User: The target is phosphoenolpyruvate guanylyltransferase from Gordonia: MDHSAVDMSVDLSAATGSPAAGGATVAAVLAVKSLQRAKSRLVATLSAATGHDEPTTRGSLVLAMFLDTVEALRGAGVSRVVVVSPDDEVLDAARRAGTHGLPEVDSPTTGSGLNSAFGHGARWARETWPDSTRLVFVQADLPAATSDSLRAVLREAPAHRLSFLTDRDGTGTVLLHGNLLPDETGALDDAPRFGPGSAAAHRAAGAVELDPAHTRWIDLRTDVDTATDLVAARALGIGPHTAEALRRL

The starting design is a 69-residue minibinder: DEEYLKNFDYENTDFSDPSNADISVKLSEALDKASKGGSPDAEEYRRLYLLVLRRHLFGISSPADLRRR

Backbone model:
């Protein structure tokens, strides 16, 4: 390997060995892009429905969903949370919520985007909490997520080196969990494959799908991108930040 | 779904009936299809979609409710 040409295989060897013992303190990594560009279709639809065209409404709802997601994680006992964002309002909110805000850094070699932000957070978490050999990467738009469901997922996930939970339609990913040996945790920097078709991408990377029958944790699976997603989330029960943001619309 | 939506009567719909649980999804999809096809139905689907959203997200079932916000 020290003299090899580029290896055509992805370095997935960390996903094929034995998982670490299940006692490590978990750290969570979230990524939140700019509030001014986030969920623009959702916000436009809500503005049309209420007759209110307010830029602060746009940022407030996205931020509210993020805060409810973070509070559900913390209520599940996840005390080590880092939030990667280019947006100072997100970073300030993360810090006020008792989590770490990590400014997103542009890099020509790593690029930019959601998965690059997750990788940056994973590197930072490994340096900051070297005993957290368990990492959980979580979508920031889960306003219906409950601490009970997250606690259940975090109890089951460590049985696998790499595991994930799909969204409602089964094609995306809301959560990816790694439980690797201490000398293998660098592989988590490149494990996130979030985005369209991410369930297939994570499966191809060797991650085990949690609850493949899709009968559990509908709250966690209900990520919100569109107004119809928000209707579904509200029917399940949304957190107080999102509920307050909707009330003010 | 087109047949369901052509007969959809917002004023008399029981929104607690499970058969209507996905009406916002059906309207969103019909609106997208009608808009891409230039169909005159697009305007009506948009109107109904916004009414359903007002109800489900904001508790708004009348113009007075909307003004209250």
């Amino acid at each position: 390997m020290d003299h090899s040409a580029v290896d055509m295989s992805v370095d997935l060897s960390a996903a094929t060995g034995s998982p670490a013992a299940g006692g490590a303190t978990v750290a969570a990594v979230l990524a939140v892009k700019s509030l001014q560009r986030a969920k623009s279709r959702l916000v436009a639809t809500l503005s049309a429905a209420t007759g209110h065209d307010e830029p602060t409404t746009r940022g407030s709802l996205v931020l509210a969903m993020f805060l409810d997601t973070v509070e559900a994680l913390r209520g599940a006992g996840v005390s080590r949370v880092v939030v990667v964002s280019p947006d100072d309002e997100v970073l300030d909110a993360a810090r006020r919520a008792g989590t770490h805000g990590l400014p997103e850094v542009d890099s020509p070699t790593t690029g930019s985007g959601l998965n690059s932000a997750f990788g940056h957070g994973a590197r930072w978490a490994r340096e900051t909490w070297p005993d957290s050999t368990r990492l959980v990467f979580v979508q920031a738009d889960l306003p219906a997520a409950t601490s009970d469901s997250l606690r259940a997922v975090l109890r089951e996930a460590p049985a696998h080196r790499l595991s994930f939970l799909t969204d409602r339609d089964g094609t995306g990913t809301v959560l990816l969990h790694g439980n690797l040996l201490p000398d293998e945790t660098g592989a988590l920097d490149d494990a996130p494959r979030f985005g369209p078709g991410s369930a297939a991408a994570h499966r191809a990377a060797g991650a085990v799908e949690l609850d493949p029958a899709h009968t559990r944790w509908i709250d966690l699976r209900t990520d919100v991108d569109t107004a119809t997603d928000l209707v579904a989330a509200r029917a399940l029960g949304i957190g107080p930040h999102t509920a307050e943001a909707l009330r003010r619309l | 779904d087109e047949e369901y939506l052509k007969n959809f009567d917002y004023e008399n719909t029981d929104f607690s009936d499970p058969s209507n649980a996905d009406i916002s999804v059906k309207l969103s999809e019909a609106l997208d299809k009608a808009s891409k096809g230039g169909s005159p139905d697009a305007e009506e689907y948009r109107r109904l979609y916004l009414l359903v959203l007002r109800r489900h997200l904001f508790g708004i079932s009348s113009p007075a409710d909307l003004r209250r916000r």

How does it sit?

Expert: Its third helix supplies most of the interface. Binder Leu50, Arg54 and Phe58 meet the target helix around Ala49 and Thr50, with Phe58 also reaching target Leu246 and Leu249. Binder Tyr49, Leu53, His56 and Leu57 lie along target Ala227 to Val231. Outside that helix, Val25 rests on target Thr228, Leu66 on target Thr50, and the terminal Arg69 hydrogen-bonds to the target backbone at Arg247 and Leu249.

All structures and binding effects here are computed, not measured. Each mutant is compared with the template, the best design so far, and replacements always refer to the binder.

User: What do Ala21→Leu and His56→Phe do together?

Expert: They are expected to enhance affinity, and this mutant becomes the template. Ala21 has no stable contact, whereas leucine reaches target Ala235. Phe56 keeps histidine's packing on target Val231 and adds a hydrogen bond from its backbone to target Arg234. Binder Tyr49 now hydrogen-bonds to target Thr228, though Phe58 and Leu66 each lose a contact. Covering more nonpolar surface may help, but neither replacement can be credited alone.

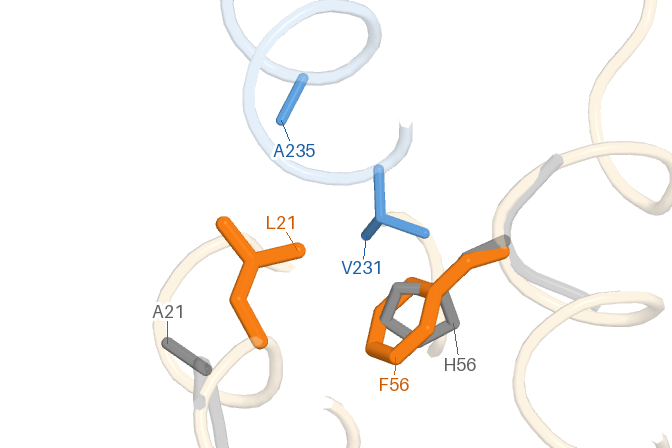
Ala21→Leu and His56→Phe beside target Val231 and Ala235, with old side chains gray, new ones orange and target residues blue. The close-ups each come from a single predicted structure, whose polar contacts are dashed; the text goes by what most predictions agree on, which may be fewer bonds.

User: And Phe58→Trp with Asp65→Glu?

Expert: This mutant is superior by the score, so both replacements join the template. Tryptophan retains packing on target Thr50 and Leu249, and its ring NH, which phenylalanine lacks, can account for a new hydrogen bond to the target's Leu246 backbone. Asp65 only grazes the target, and Glu65 makes no lasting contact. The pose also shifts and binder Leu66 regains target Thr50, so the new bond is just one possible cause.

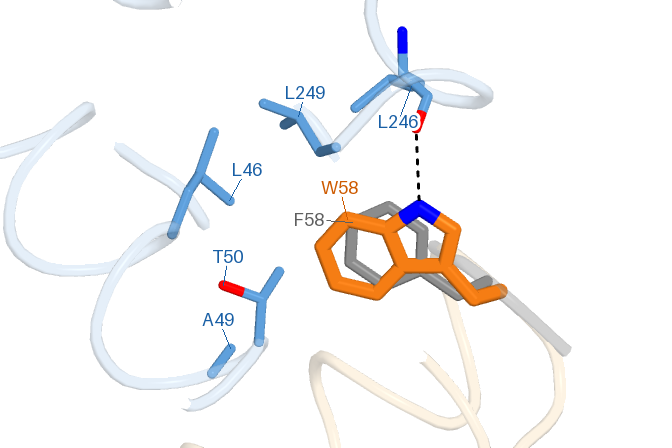
Phe58→Trp among target Thr50, Leu246 and Leu249.

User: How does Leu53→Met fare?

Expert: It is expected to reduce affinity sharply. Methionine keeps leucine's contact with target Ala227 and adds Val231, but binder Leu21 slips off target Ala235 and binder Leu57 loses its packing and backbone hydrogen bond with target Arg234. The longer side chain may unsettle its neighbors.

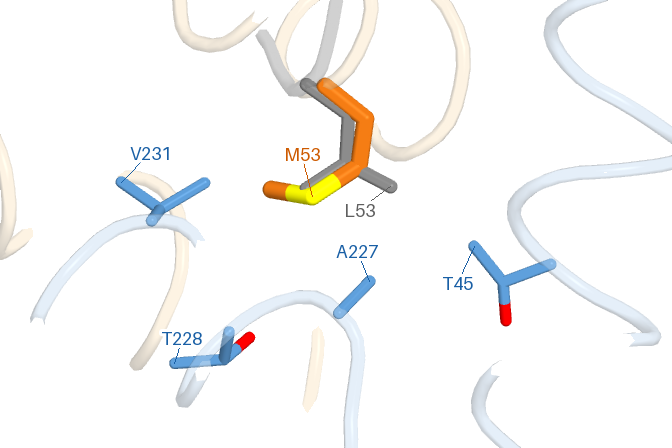
Leu53→Met near target Ala227 and Val231.

User: What about Pro63→Ile?

Expert: Affinity is expected to rise, and Ile63 is carried forward. Proline packs on target Thr50, while isoleucine only brushes target Ala48 to Gly51. However, binder Arg67 gains a hydrogen bond to the target's Gly51 backbone. Removing the rigid proline perhaps lets the fourth helix settle differently.

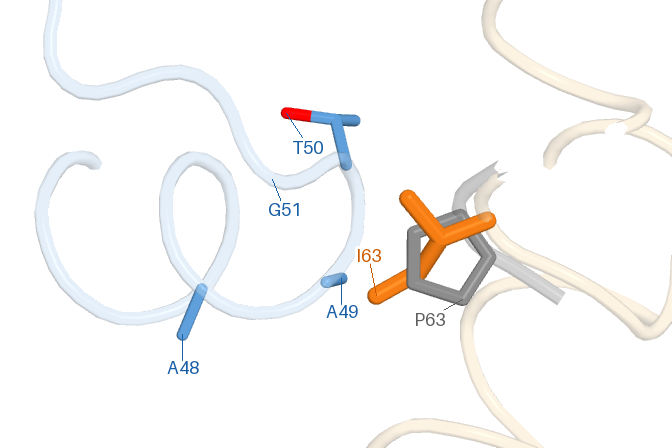
Pro63→Ile beside target Ala48, Ala49, Thr50 and Gly51.

User: What happens with Gly37→Ser and Trp58→Phe?

Expert: The mutant is inferior by the score. Position 37 stays out of steady contact either way. Phe58 packs on the same target residues as tryptophan but lacks its bond to target Leu246, and binder Arg69 loses its bond to target Arg247. That suggests position 58 is responsible, without isolating it.

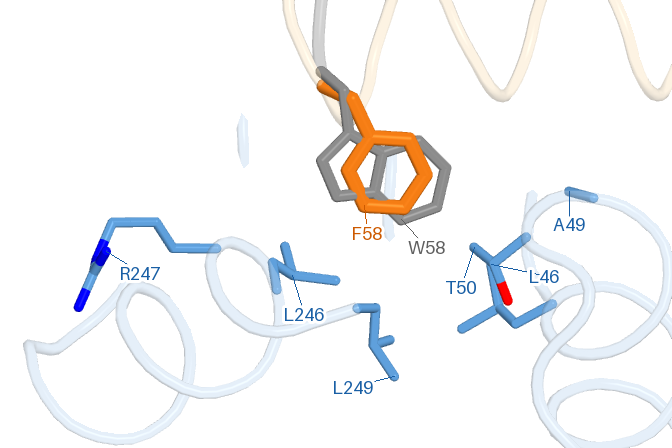
Trp58→Phe with target Thr50, Leu246, Arg247 and Leu249.

User: And Arg46→Ala with Trp58→Tyr?

Expert: A large drop in affinity is expected. No reliable pose emerges, so the new contacts are unknown. In the template, Arg46 merely skims target Ala48, while Trp58 both packs and hydrogen-bonds. Tyrosine may fit that site poorly, but either replacement could be responsible.

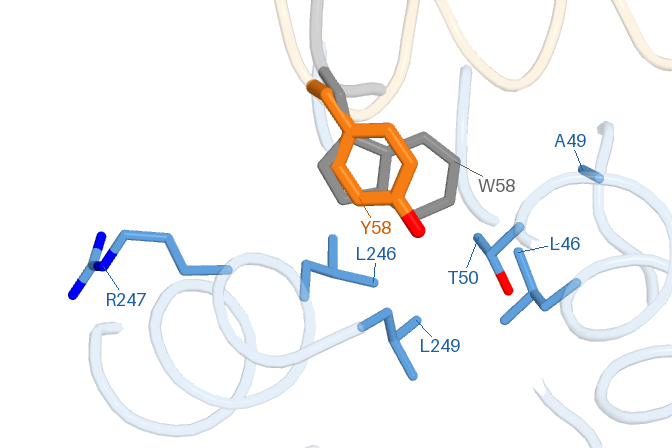
Trp58→Tyr near target Thr50, Leu246 and Leu249.

User: What does Tyr49→Met do?

Expert: By the score it is far inferior, and its placement is uncertain. Tyrosine hydrogen-bonds to both the side chain and backbone of target Thr228. Methionine has neither the hydroxyl nor the ring, and either loss could matter.

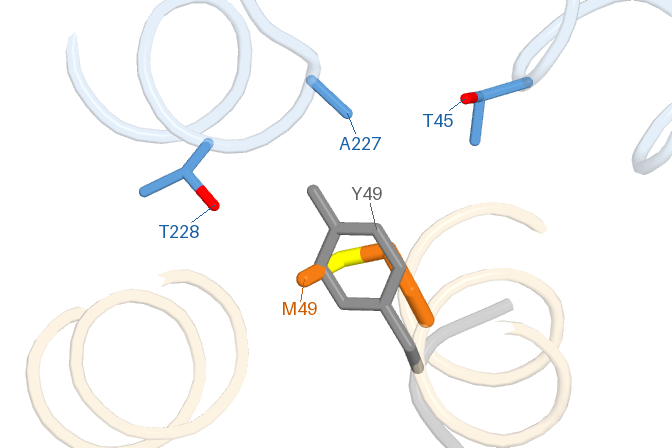
Tyr49→Met beside target Thr45, Ala227 and Thr228.

User: How about Arg69→Gln?

Expert: This is expected to reduce affinity. Arginine bonds to the target backbone at Arg247 and Leu249, while glutamine holds no steady contact. Arginine's reach and positive charge probably suit the carbonyl oxygens at the target's chain end.

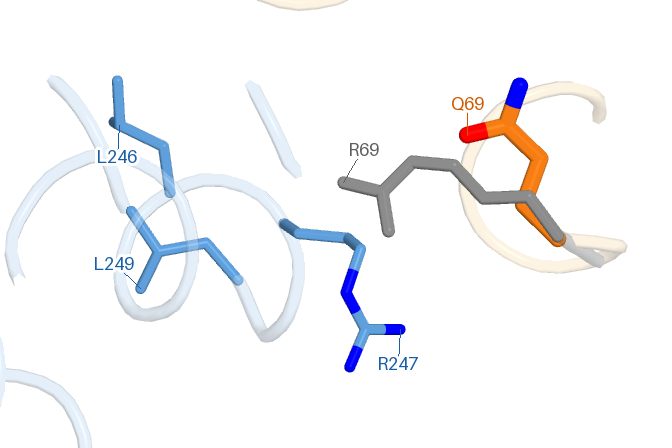
Arg69→Gln near target Arg247 and Leu249.

User: And Ser24→Val?

Expert: Predicted affinity is essentially unchanged, so the template keeps serine. Ser24 lightly touches target Thr228 and Val231, and valine packs on Thr228, but that contact brings no evident benefit.

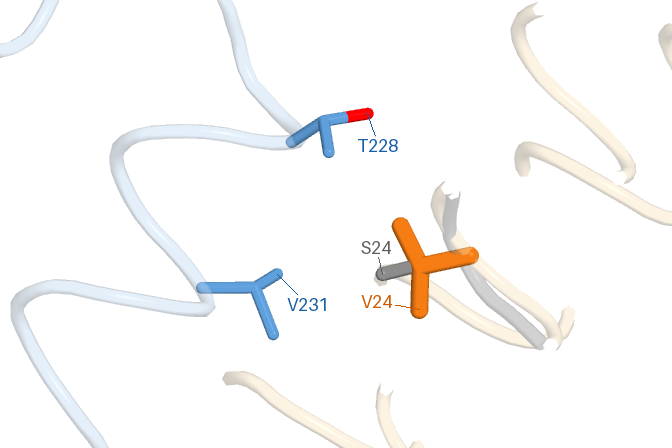
Ser24→Val beside target Thr228 and Val231.

User: What comes of Arg46→Tyr with Trp58→Phe?

Expert: The pair is inferior by the score. Tyr46, like arginine, hardly meets target Ala48. Phe58 again keeps the packing without the bond to target Leu246, while binder Arg69 loses its bond to target Arg247 and binder Leu57 its bond to target Arg234. Seeing this decline with a different partner replacement strengthens the case for tryptophan.

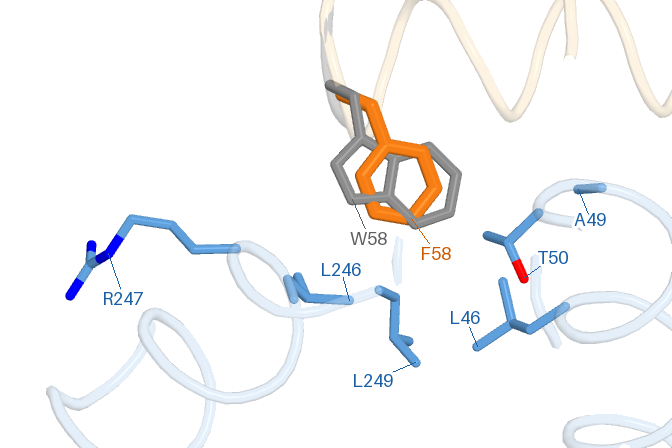
Trp58→Phe among target Thr50, Leu246, Arg247 and Leu249.

User: What about Arg67→Glu?

Expert: It is expected to reduce affinity greatly. Glutamate cannot donate arginine's hydrogen bond to the target's Gly51 backbone and finds no stable contact. Binder Leu66 also leaves target Thr50, and binder Arg69 loses its bond to target Leu249. The charge reversal seems to loosen this whole end of the binder.

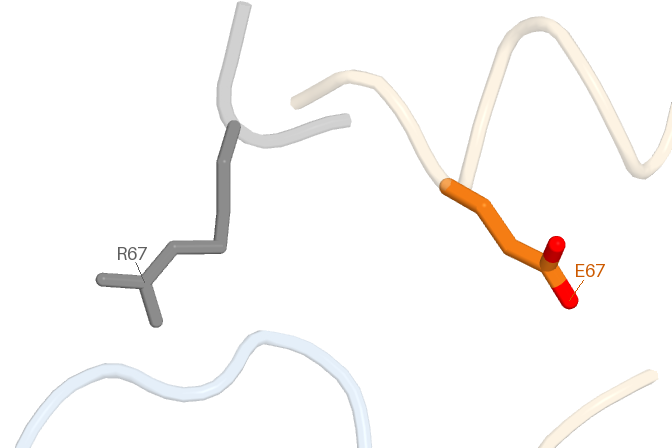
Arg67→Glu, with the old binder laid onto the new pose and no target residue close enough to draw.

User: How do Arg54→Lys and Leu57→Met fare?

Expert: Together they are far inferior by the score, with no dependable pose. In the template, Arg54 packs on target Ala49 and bonds to its backbone, while Leu57 sits against target Leu230, Val231 and Arg234. Lysine keeps the charge and methionine the nonpolar character, so shape may matter at one or both positions.

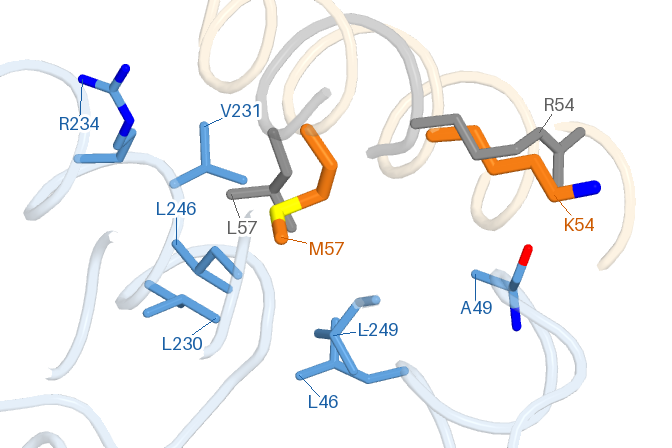
Arg54→Lys and Leu57→Met near target Ala49, Leu230, Val231 and Arg234.

User: And Leu21→Ile?

Expert: The score is about level, and leucine stays. Isoleucine packs on target Val231 and Ala232 instead of Ala235. Binder Tyr49 trades its hydrogen bonds for packing on target Thr45 and Thr228, which suggests those bonds alone do not explain tyrosine's advantage over methionine.

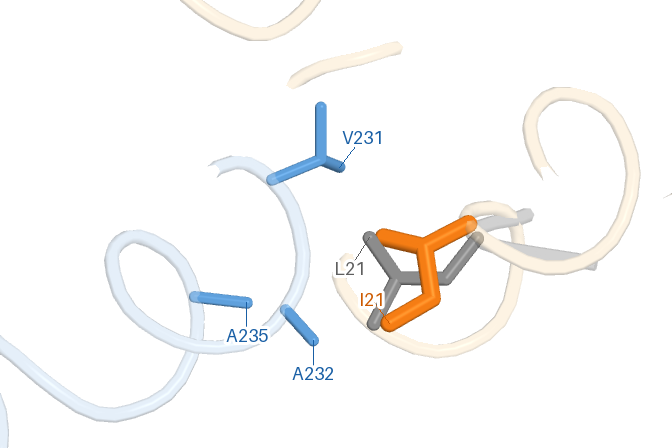
Leu21→Ile beside target Val231, Ala232 and Ala235.

User: What do Phe56→Asp and Arg67→Val do?

Expert: Expected affinity falls steeply, and the binder cannot be placed with confidence. Aspartate puts a charge where phenylalanine covers the nonpolar target Val231, and valine cannot form arginine's bond to target Gly51. Both are plausible causes, and this mutant cannot separate them.

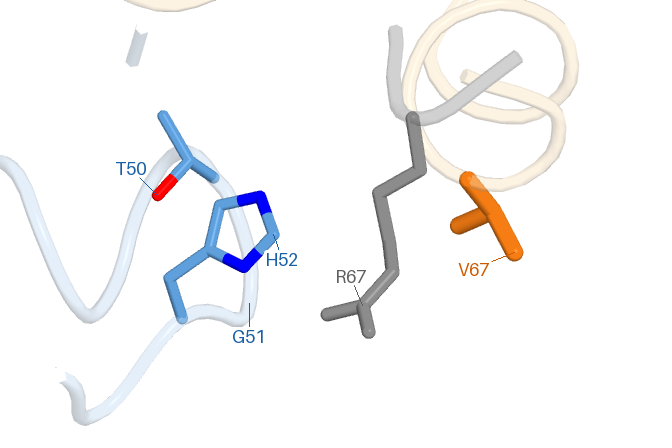
Arg67→Val near target Thr50, Gly51 and His52, with the mutant laid onto the template's pose.

User: How about Leu21→Val?

Expert: No real change in affinity is expected, so the template stands. Valine packs on target Val231 rather than Ala235, and binder Tyr49 again swaps hydrogen bonds for packing. Position 21 appears to accept several branched nonpolar side chains.

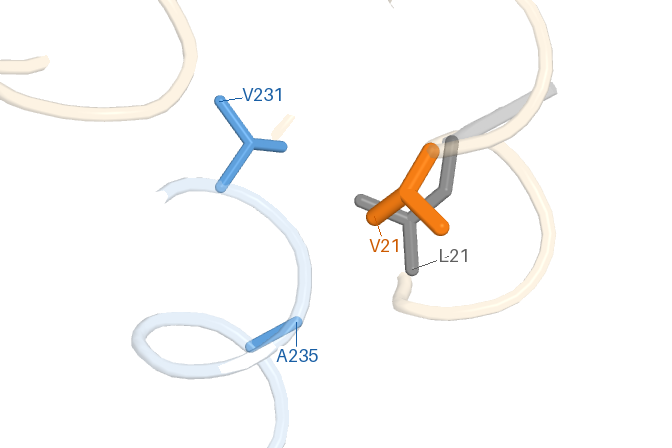
Leu21→Val beside target Val231 and Ala235.

User: And Arg46→Gln with Arg69→Tyr?

Expert: This mutant is inferior by the score. Gln46 gives up a faint touch on target Ala48, and Tyr69 loses arginine's bonds to target Arg247 and Leu249, although binder Ile63 gains packing on target Thr50. The result echoes Arg69→Gln, making position 69 the likelier cause.

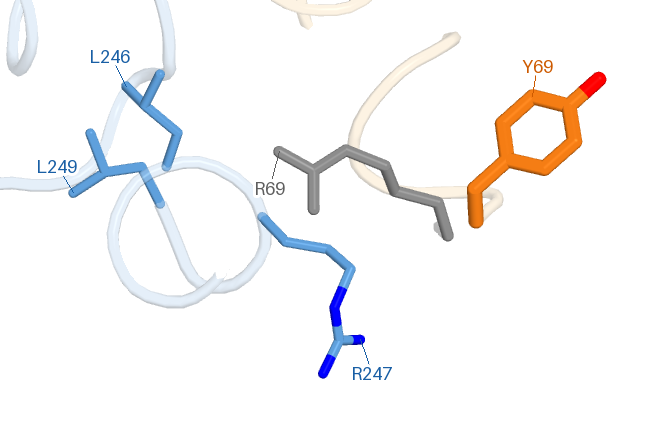
Arg69→Tyr near target Leu246, Arg247 and Leu249.

User: Which design is best overall, and what does this target want?

Expert: The best carries Ala21→Leu, His56→Phe, Phe58→Trp, Pro63→Ile and Asp65→Glu. It is far superior to the start by the score, with a confidently predicted interface.

Its sequence is: DEEYLKNFDYENTDFSDPSNLDISVKLSEALDKASKGGSPDAEEYRRLYLLVLRRFLWGISSIAELRRR

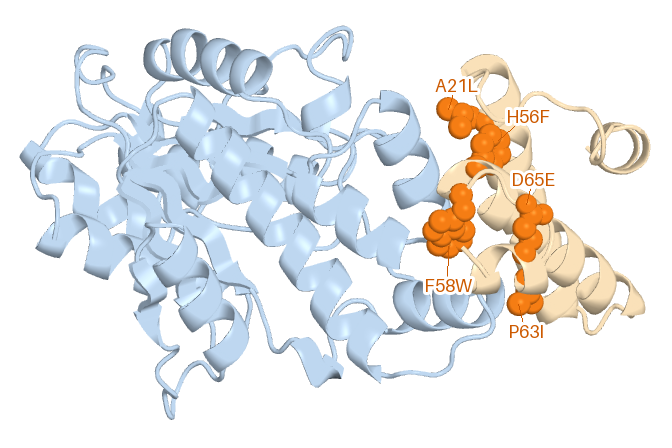
The whole final complex, with the target pale blue, the binder pale orange and side chains that differ from the start as orange spheres.

The predictions favor a nonpolar face against the target helix from Ala227 to Ala235, made of binder Leu53, Phe56 and Leu57, with leucine, isoleucine or valine at position 21. Binder Tyr49 meets target Thr228, while binder Leu50, Arg54 and Leu66 cover target Ala48 to Thr50.

They also favor side chains that donate hydrogen bonds to the target backbone: Arg54 to Ala49, Trp58 to Leu246, Arg67 to Gly51, and Arg69 to Arg247 and Leu249. Isoleucine is preferred over proline at binder position 63.

They argue against methionine at binder positions 49 or 53, glutamate at 67 and glutamine at 69. Smaller rings at 58, tyrosine at 69, aspartate at 56, valine at 67, lysine at 54 and methionine at 57 also look unfavorable, though each appears only alongside another replacement.